# Changes to a minibinder against a cyanobacterial DUF3143 protein

The target is a DUF3143 domain-containing protein from Cyanobacteriota.

Target sequence: MPLLSPDAPLYNHTLPQIEQWLKDQGCQQDEAQPHCWHVQRPSWQAELSLDVEQITVRYIAASENRQDVQRSFKYSLSREDIEQAVFSGP

Starting binder sequence: SNYIFEVEGNRVSAVTEDGDEFYILFGRKGDKANIYLFIPMPHFLKKLPGTVDAKNLSDKEVLRKAAEYFAKLLKKVSKDKAKVVEAILAYLQ

Here is the predicted structure of the unmutated complex.
Amino acid sequence: MPLLSPDAPLYNHTLPQIEQWLKDQGCQQDEAQPHCWHVQRPSWQAELSLDVEQITVRYIAASENRQDVQRSFKYSLSREDIEQAVFSGP
Amino acid sequence: SNYIFEVEGNRVSAVTEDGDEFYILFGRKGDKANIYLFIPMPHFLKKLPGTVDAKNLSDKEVLRKAAEYFAKLLKKVSKDKAKVVEAILAYLQ
């Protein structure tokens, strides 16, 4: 099934719909921890986690000191807003 | 009760008459599997973790062990949720 409207809150999506959305964005599910997802883009990479109250994104070595940068987005936000915020990079 | 079940690979799901969704899934690591019960809810994803021995077990056998684990855990906390997981276990028989 296609995803809901882009302006629908992420919590209106089923878990398989969220997973398909992540796959469409180029993310790969972690084999050992299926709530964890990885994405590699030309200039950045990140680990995403489907947490209890939010999606957490950890951008690997993204700060000036090569430390990780972490951001979190509540499931009440629209899929489109989360997509733009996450996949635009650190 | 009228649950809708689906099993595929490393996951099994049940959808209740009220539309609540229960997912059991796992990821293998060595001879063990990290198991998870996910219950999507408004505003959050209920997530219960666990670990089971998975050596020489098929995906369905690992899912059965996971369902047994979570059914026992949920009996202490929520009989309603435990009944759904017990239905998953029965479906996997």

The structures and binding effects described here, however plausible, are computed predictions and have not been measured.

## The binder's third strand

The first mutant changes binder leucine 25 to tyrosine. Leu25 rests against Pro34 in a target loop. With tyrosine installed, the binder is predicted to be inferior to its parent, the starting design. No reliable binding arrangement emerges, so the new contacts are unknown. The longer, rigid ring may not fit where leucine meets the proline.

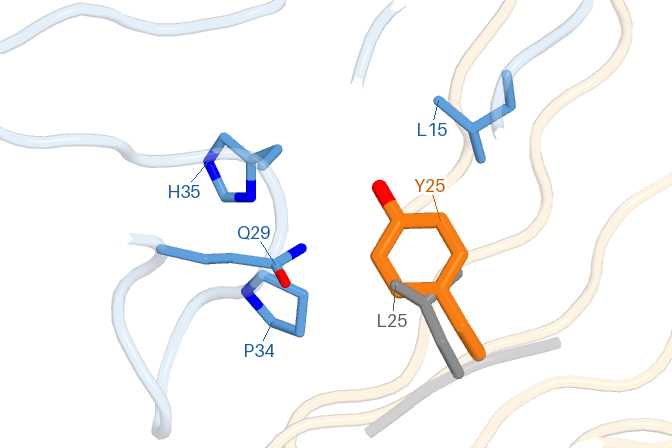
Binder leucine 25 to tyrosine near target Leu15, Gln29, Pro34 and His35, with the old side chain gray, the new one orange and the target's residues blue. In every panel, a dashed line is a polar contact in that particular model; only those that persist from model to model count as bonds in the text.

Binder Arg28 only grazes target Glu31 and Ala32. When the change of arginine 28 to glutamate is introduced into the parent, predicted binding declines. The mutant cannot be placed on the target with confidence. Reversing the charge beside Glu31 plausibly turns a mild attraction into repulsion.

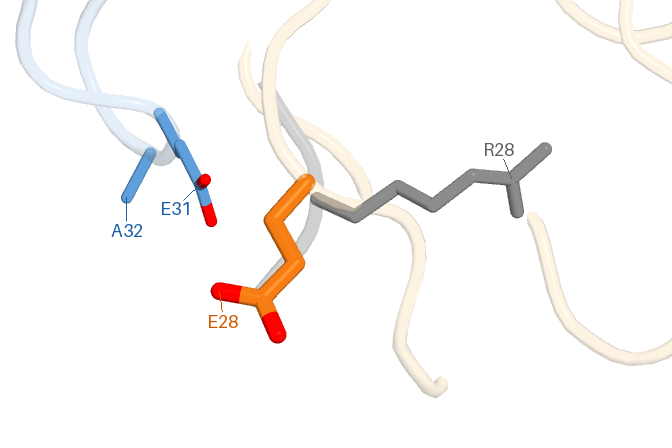
Binder arginine 28 to glutamate, with target Glu31 and Ala32.

## The fifth strand and the loop before it

Binder Leu45 lies against target Leu50 and Tyr75, and its backbone hydrogen-bonds to that of Val52. In the mutant with leucine 45 to histidine, predicted target binding is diminished. The modelled complex is too uncertain to interpret, but a polar imidazole is probably a poor substitute for leucine on this hydrophobic patch.

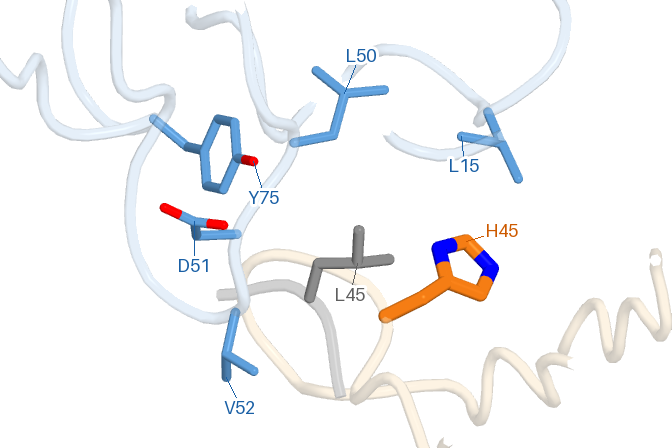
Binder leucine 45 to histidine, with target Leu15, Leu50, Asp51, Val52 and Tyr75.

In the preceding binder loop, His43 leans on target Tyr11. The complex with a binder bearing histidine 43 to aspartate is predicted to be about as tight as the parent's. Asp43 only brushes Tyr11, and the backbone hydrogen bond from binder Leu45 to target Val52 disappears. Neither interaction appears decisive at this stage, and the change is not kept.

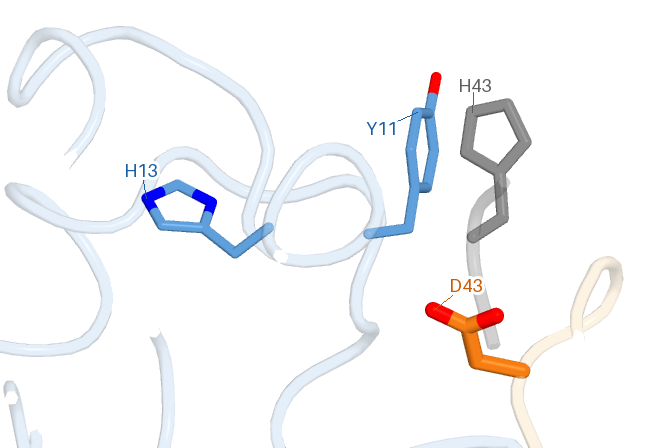
Binder histidine 43 to aspartate near target Tyr11 and His13, with the old binder laid onto the new pose.

Binder Lys47 touches target His35 and forms a salt bridge with Asp51. Once lysine 47 to leucine is introduced, the computed interaction persists essentially unaltered. Leu47 contacts His35 and Val52, while binder Phe38 reaches target Leu50. The added nonpolar contact may offset the lost salt bridge. The parent stays as it is.

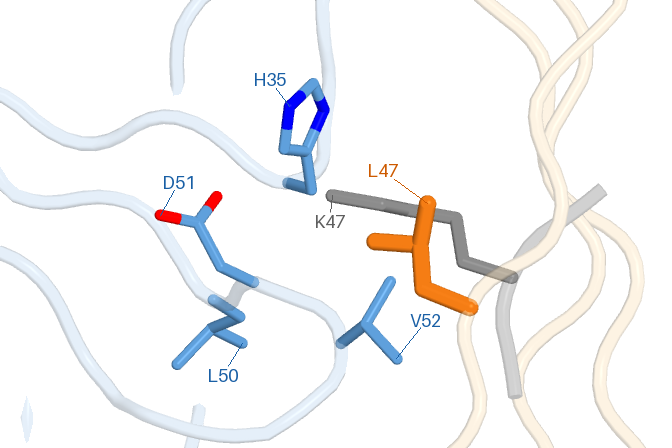
Binder lysine 47 to leucine, with target His35, Leu50, Asp51 and Val52.

The next change is binder phenylalanine 44 to leucine, replacing a ring that lies against target Glu53. The predicted verdict is neutral for binding. Leu44 makes only glancing contact with target Tyr11, Val52 and Tyr75, which suggests that the aromatic ring is dispensable. With no gain, Phe44 is retained.

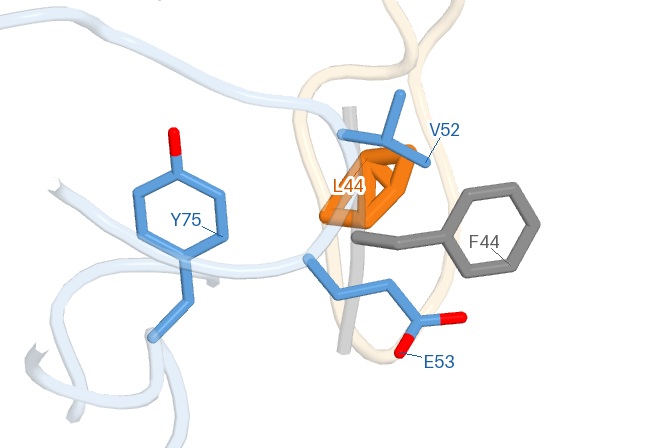
Binder phenylalanine 44 to leucine, with target Val52, Glu53 and Tyr75.

Another mutant replaces the same ring beside target Glu53, changing phenylalanine 44 to glutamate. With this installed, the binder is expected to be inferior, and no dependable complex is obtained. Since leucine is tolerated, the likely problem is the negative charge introduced near Glu53.

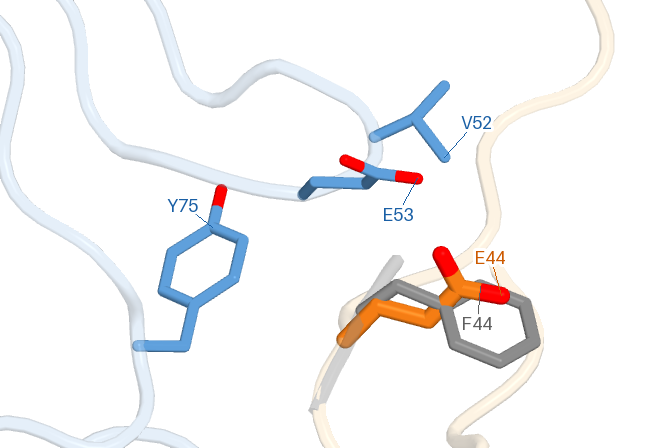
Binder phenylalanine 44 to glutamate, with target Val52, Glu53 and Tyr75.

## The second and third strands

Binder Gly27 lies just within reach of target Glu31, Ala32 and Pro34. When glycine 27 to isoleucine is introduced into the parent, modelled binding declines. The mutant's position on the target is unresolved. The target loop probably passes too close to leave room for a branched side chain.

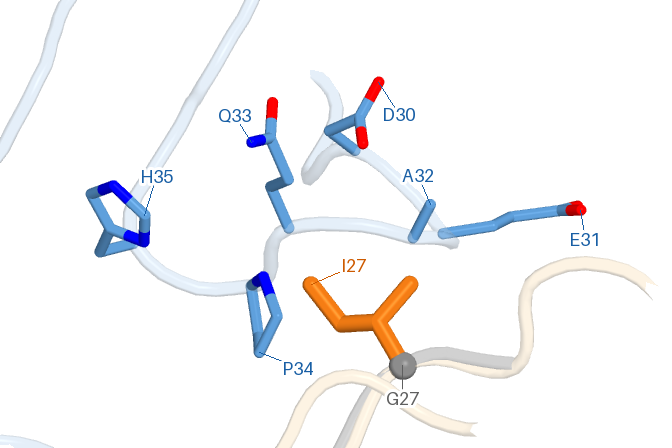
Binder glycine 27 to isoleucine near target residues Asp30 to His35, with the mutant laid onto the earlier design's pose.

On the binder's second strand, Arg11 forms a salt bridge with Glu19 of a target helix. In the mutant with arginine 11 to lysine, predicted binding is diminished. No trustworthy arrangement is found, even though the charge is conserved. The salt bridge may depend on arginine's longer reach and the ability of its guanidinium group to engage both carboxylate oxygens.

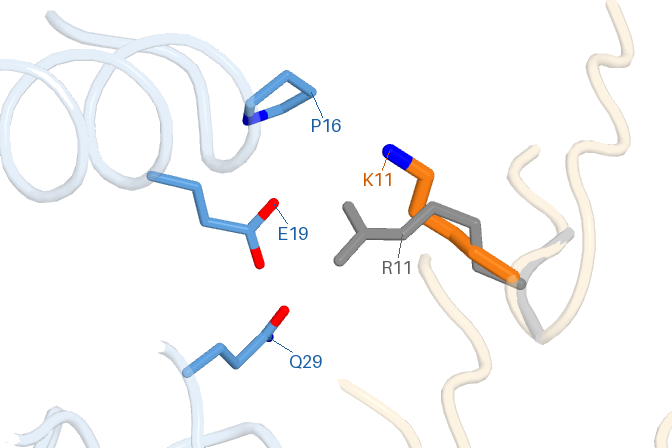
Binder arginine 11 to lysine near target Pro16, Glu19 and Gln29, with the mutant laid onto the earlier design's pose.

## Binder residues 40 to 47

The following mutant changes binder lysine 47 to isoleucine, removing the side chain that touches target His35 and pairs with Asp51. The resulting complex is predicted to be far tighter than the parent's, and this mutant becomes the parent. Ile47 settles against target Leu50, and binder Tyr36 gains a hydrogen bond to His35. Binder Phe38 loses contact with His35, and Leu45 loses its backbone bond to Val52. Leucine gives no such benefit at position 47, so hydrophobicity alone is an insufficient explanation. Isoleucine's β-branched shape favors strands and may present the side chain better to Leu50.

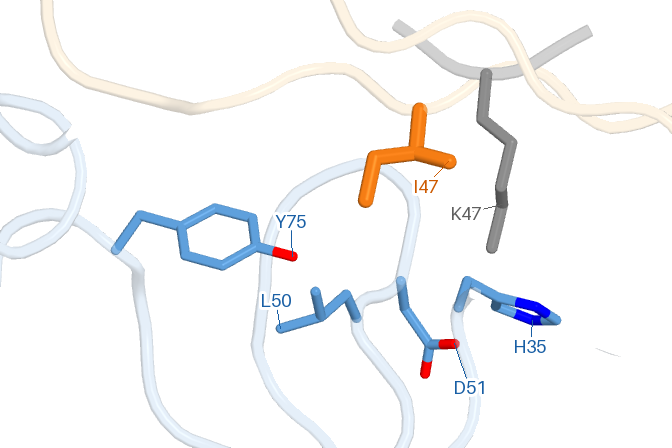
Binder lysine 47 to isoleucine, with target His35, Leu50, Asp51 and Tyr75.

Binder Pro40, on the fourth strand, makes no consistent contact with the target. Once proline 40 to asparagine is introduced, the predicted interaction strengthens, and the change is carried forward. Asn40 hydrogen-bonds to the backbone of target His13, and binder His43 gains hydrogen bonds to Asn12, including one involving the backbone. Replacing proline supplies an amide and frees the main chain, which may let the adjoining binder loop fit the target more closely.

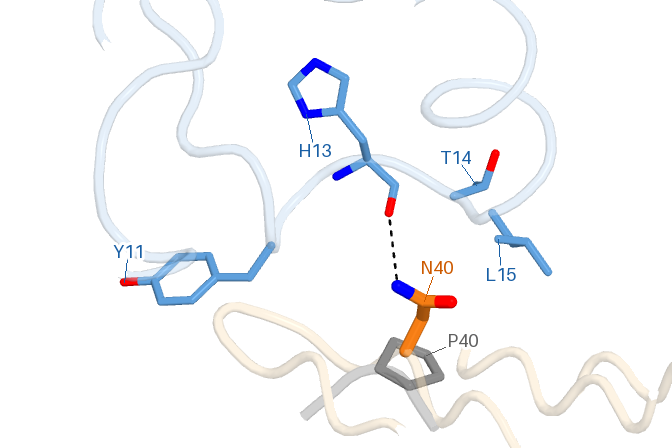
Binder proline 40 to asparagine, with target Tyr11, His13, Thr14 and Leu15.

Binder His43 now both rests on target Tyr11 and hydrogen-bonds to Asn12. The next change is histidine 43 to asparagine, and the predicted verdict is stabilizing for binding. This mutant becomes the parent. Asn43 keeps the same interactions, while binder Glu21 gains a hydrogen bond to the backbone of target Leu15. The local contacts do not explain the gain, although a compact, neutral amide may seat the loop more comfortably. The aspartate mutant, made in an earlier parent, is not a direct comparison.

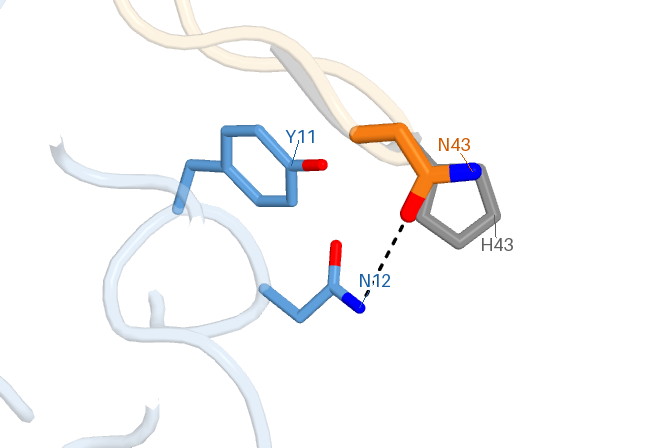
Binder histidine 43 to asparagine, with target Tyr11 and Asn12.

In this parent, binder Lys46 lies along target Val52 and Glu53 and forms a salt bridge with the latter. With lysine 46 to arginine installed, the binder is predicted to be equivalent. Arg46 reproduces these contacts, so either long, positive side chain seems adequate here, in contrast to binder position 11. Lys46 is retained.

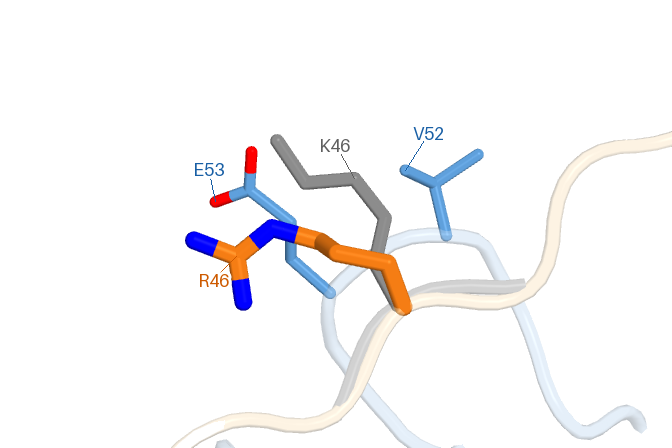
Binder lysine 46 to arginine, with target Val52 and Glu53.

## The face of the binder's sheet

Binder Tyr23 covers Leu15 and Pro16 in the target helix. When tyrosine 23 to glutamate is introduced into the parent, predicted binding declines sharply. Glu23 still touches Leu15 but no longer Pro16. The likely cost is twofold: a broad ring is lost, and a carboxylate is placed against a nonpolar surface.

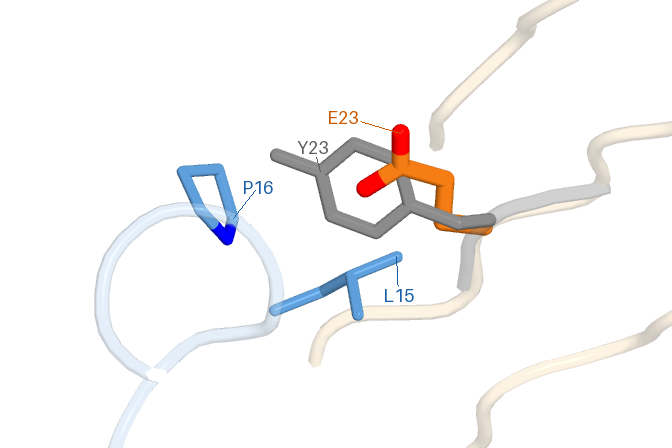
Binder tyrosine 23 to glutamate, with target Leu15 and Pro16.

Binder Phe38 also rests on target Leu15. In the mutant with phenylalanine 38 to tryptophan, computed binding is diminished. Trp38 reaches target Ile18 and Leu50 as well as Leu15, but binder Glu21 loses its hydrogen bond to the Leu15 backbone, and binder Tyr36 leaves target Gln33. The larger ring may gain its contacts by wedging the neighboring surfaces apart.

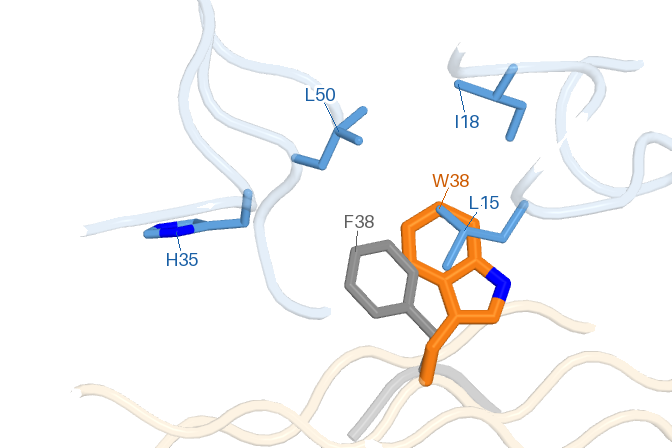
Binder phenylalanine 38 to tryptophan, with target Leu15, Ile18, His35 and Leu50.

The next mutant changes binder glycine 27 to tyrosine, where the chain skims target Glu31, Ala32 and Pro34. The complex is predicted to be much looser than the parent's, and no credible arrangement is obtained. Together with the isoleucine result, this suggests too little space for a bulky side chain, whether aliphatic or aromatic.

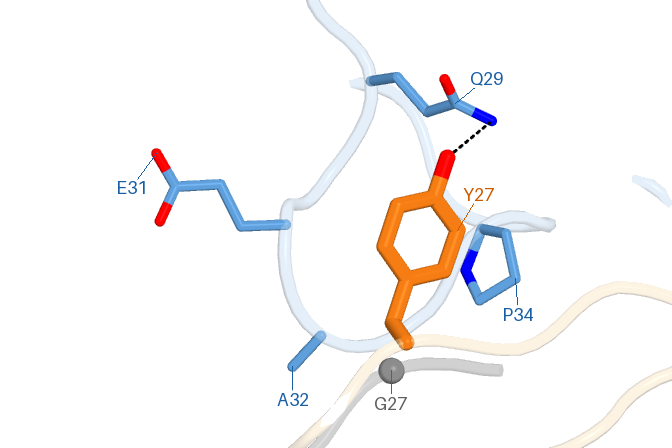
Binder glycine 27 to tyrosine, with target Gln29, Glu31, Ala32 and Pro34.

Binder Arg11 still pairs with target Glu19. Once arginine 11 to tyrosine is introduced, the predicted interaction weakens greatly. The new ring only grazes target Pro16, and the salt bridge is gone. Binder Glu21 also loses its bond to the Leu15 backbone, while binder Asn40 regains a bond to the backbone of target His13, absent in this parent. As lysine also falls short, the site probably needs both the charge and the geometry of arginine.

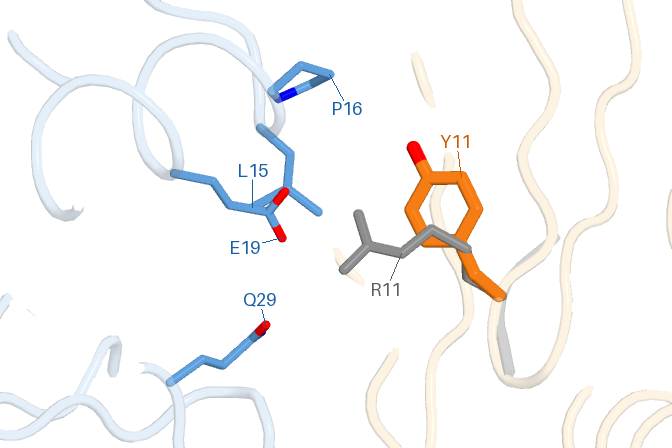
Binder arginine 11 to tyrosine, with target Leu15, Pro16, Glu19 and Gln29.

## Either side of the Leu45 to Ile47 segment

The next change is binder proline 49 to serine, at a fifth-strand position in light contact with target Val52. The predicted verdict is destabilizing for binding. Ser49 makes no lasting target contact, and the bond between binder Glu21 and the target Leu15 backbone is lost. So small a direct contact hardly explains the result; proline's rigidity may help hold the strand in shape.

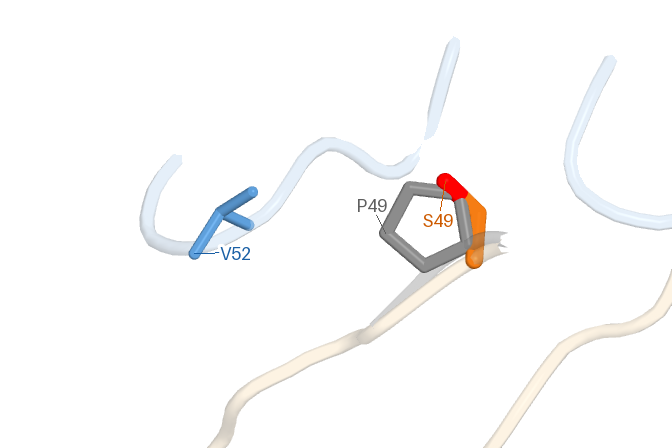
Binder proline 49 to serine, with target Val52.

Binder Asn43 sits against target Tyr11 and hydrogen-bonds to Asn12. With asparagine 43 to glycine installed, the binder is predicted to be inferior to the parent. Gly43 scarcely reaches either residue, and the hydrogen bonds are lost. Removing the side chain probably costs its direct interactions and also makes the loop more flexible.

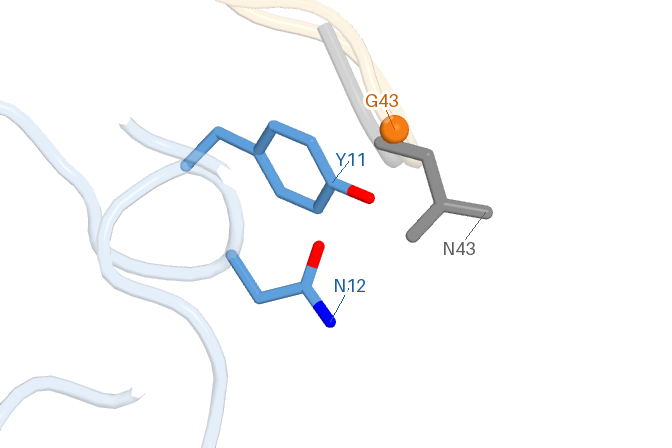
Binder asparagine 43 to glycine, with target Tyr11 and Asn12.

## The interface as a whole

The best design combines lysine 47 to isoleucine, proline 40 to asparagine and histidine 43 to asparagine. It is predicted to bind far better than the starting design, and its interface is modelled with confidence.

Final binder sequence: SNYIFEVEGNRVSAVTEDGDEFYILFGRKGDKANIYLFINMPNFLKILPGTVDAKNLSDKEVLRKAAEYFAKLLKKVSKDKAKVVEAILAYLQ

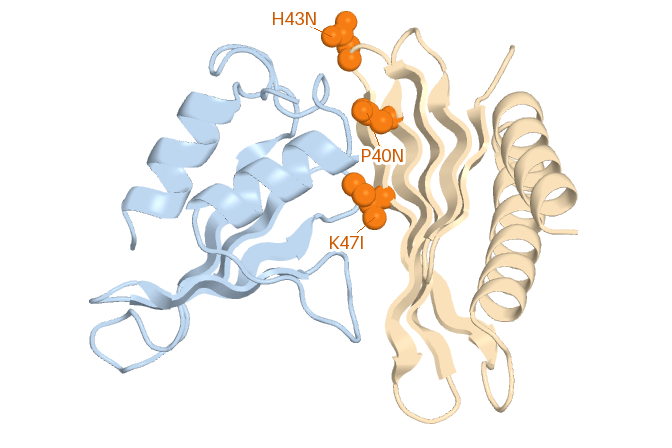
The whole final complex, with the target pale blue, the binder pale orange and the side chains that differ from the start as orange spheres.

The predictions favor a binder sheet that covers the target's nonpolar surfaces with well-fitted side chains. Binder Tyr23 and Phe38 meet target Leu15, with Tyr23 also covering Pro16. Binder Leu25 meets target Pro34, and Leu45 now lies against target Tyr11 and Tyr75. At binder position 47, isoleucine is preferred to lysine or leucine; in the final model it contacts target Leu50 and pairs backbone to backbone with Val52.

Around this core, the predictions favor arginine at binder position 11 for target Glu19, and either lysine or arginine at 46 for Glu53. Small, neutral amides suit positions 40 and 43: in the final model, Asn40 bonds to the target Tyr11 backbone and Asn43 to Asn12. Binder Glu21, Asn34 and Tyr36 add hydrogen bonds to the target's Leu15 backbone, Ala32 backbone and His35, respectively, although none of these binder positions is varied.

The predictions disfavor bulk at binder position 27, larger rings at 25 and 38, and glutamate at 23 or histidine at 45 against nonpolar surfaces. They also argue against negative charge at 28 and 44, near target Glu31 and Glu53, and against the more flexible glycine at 43 or serine at 49.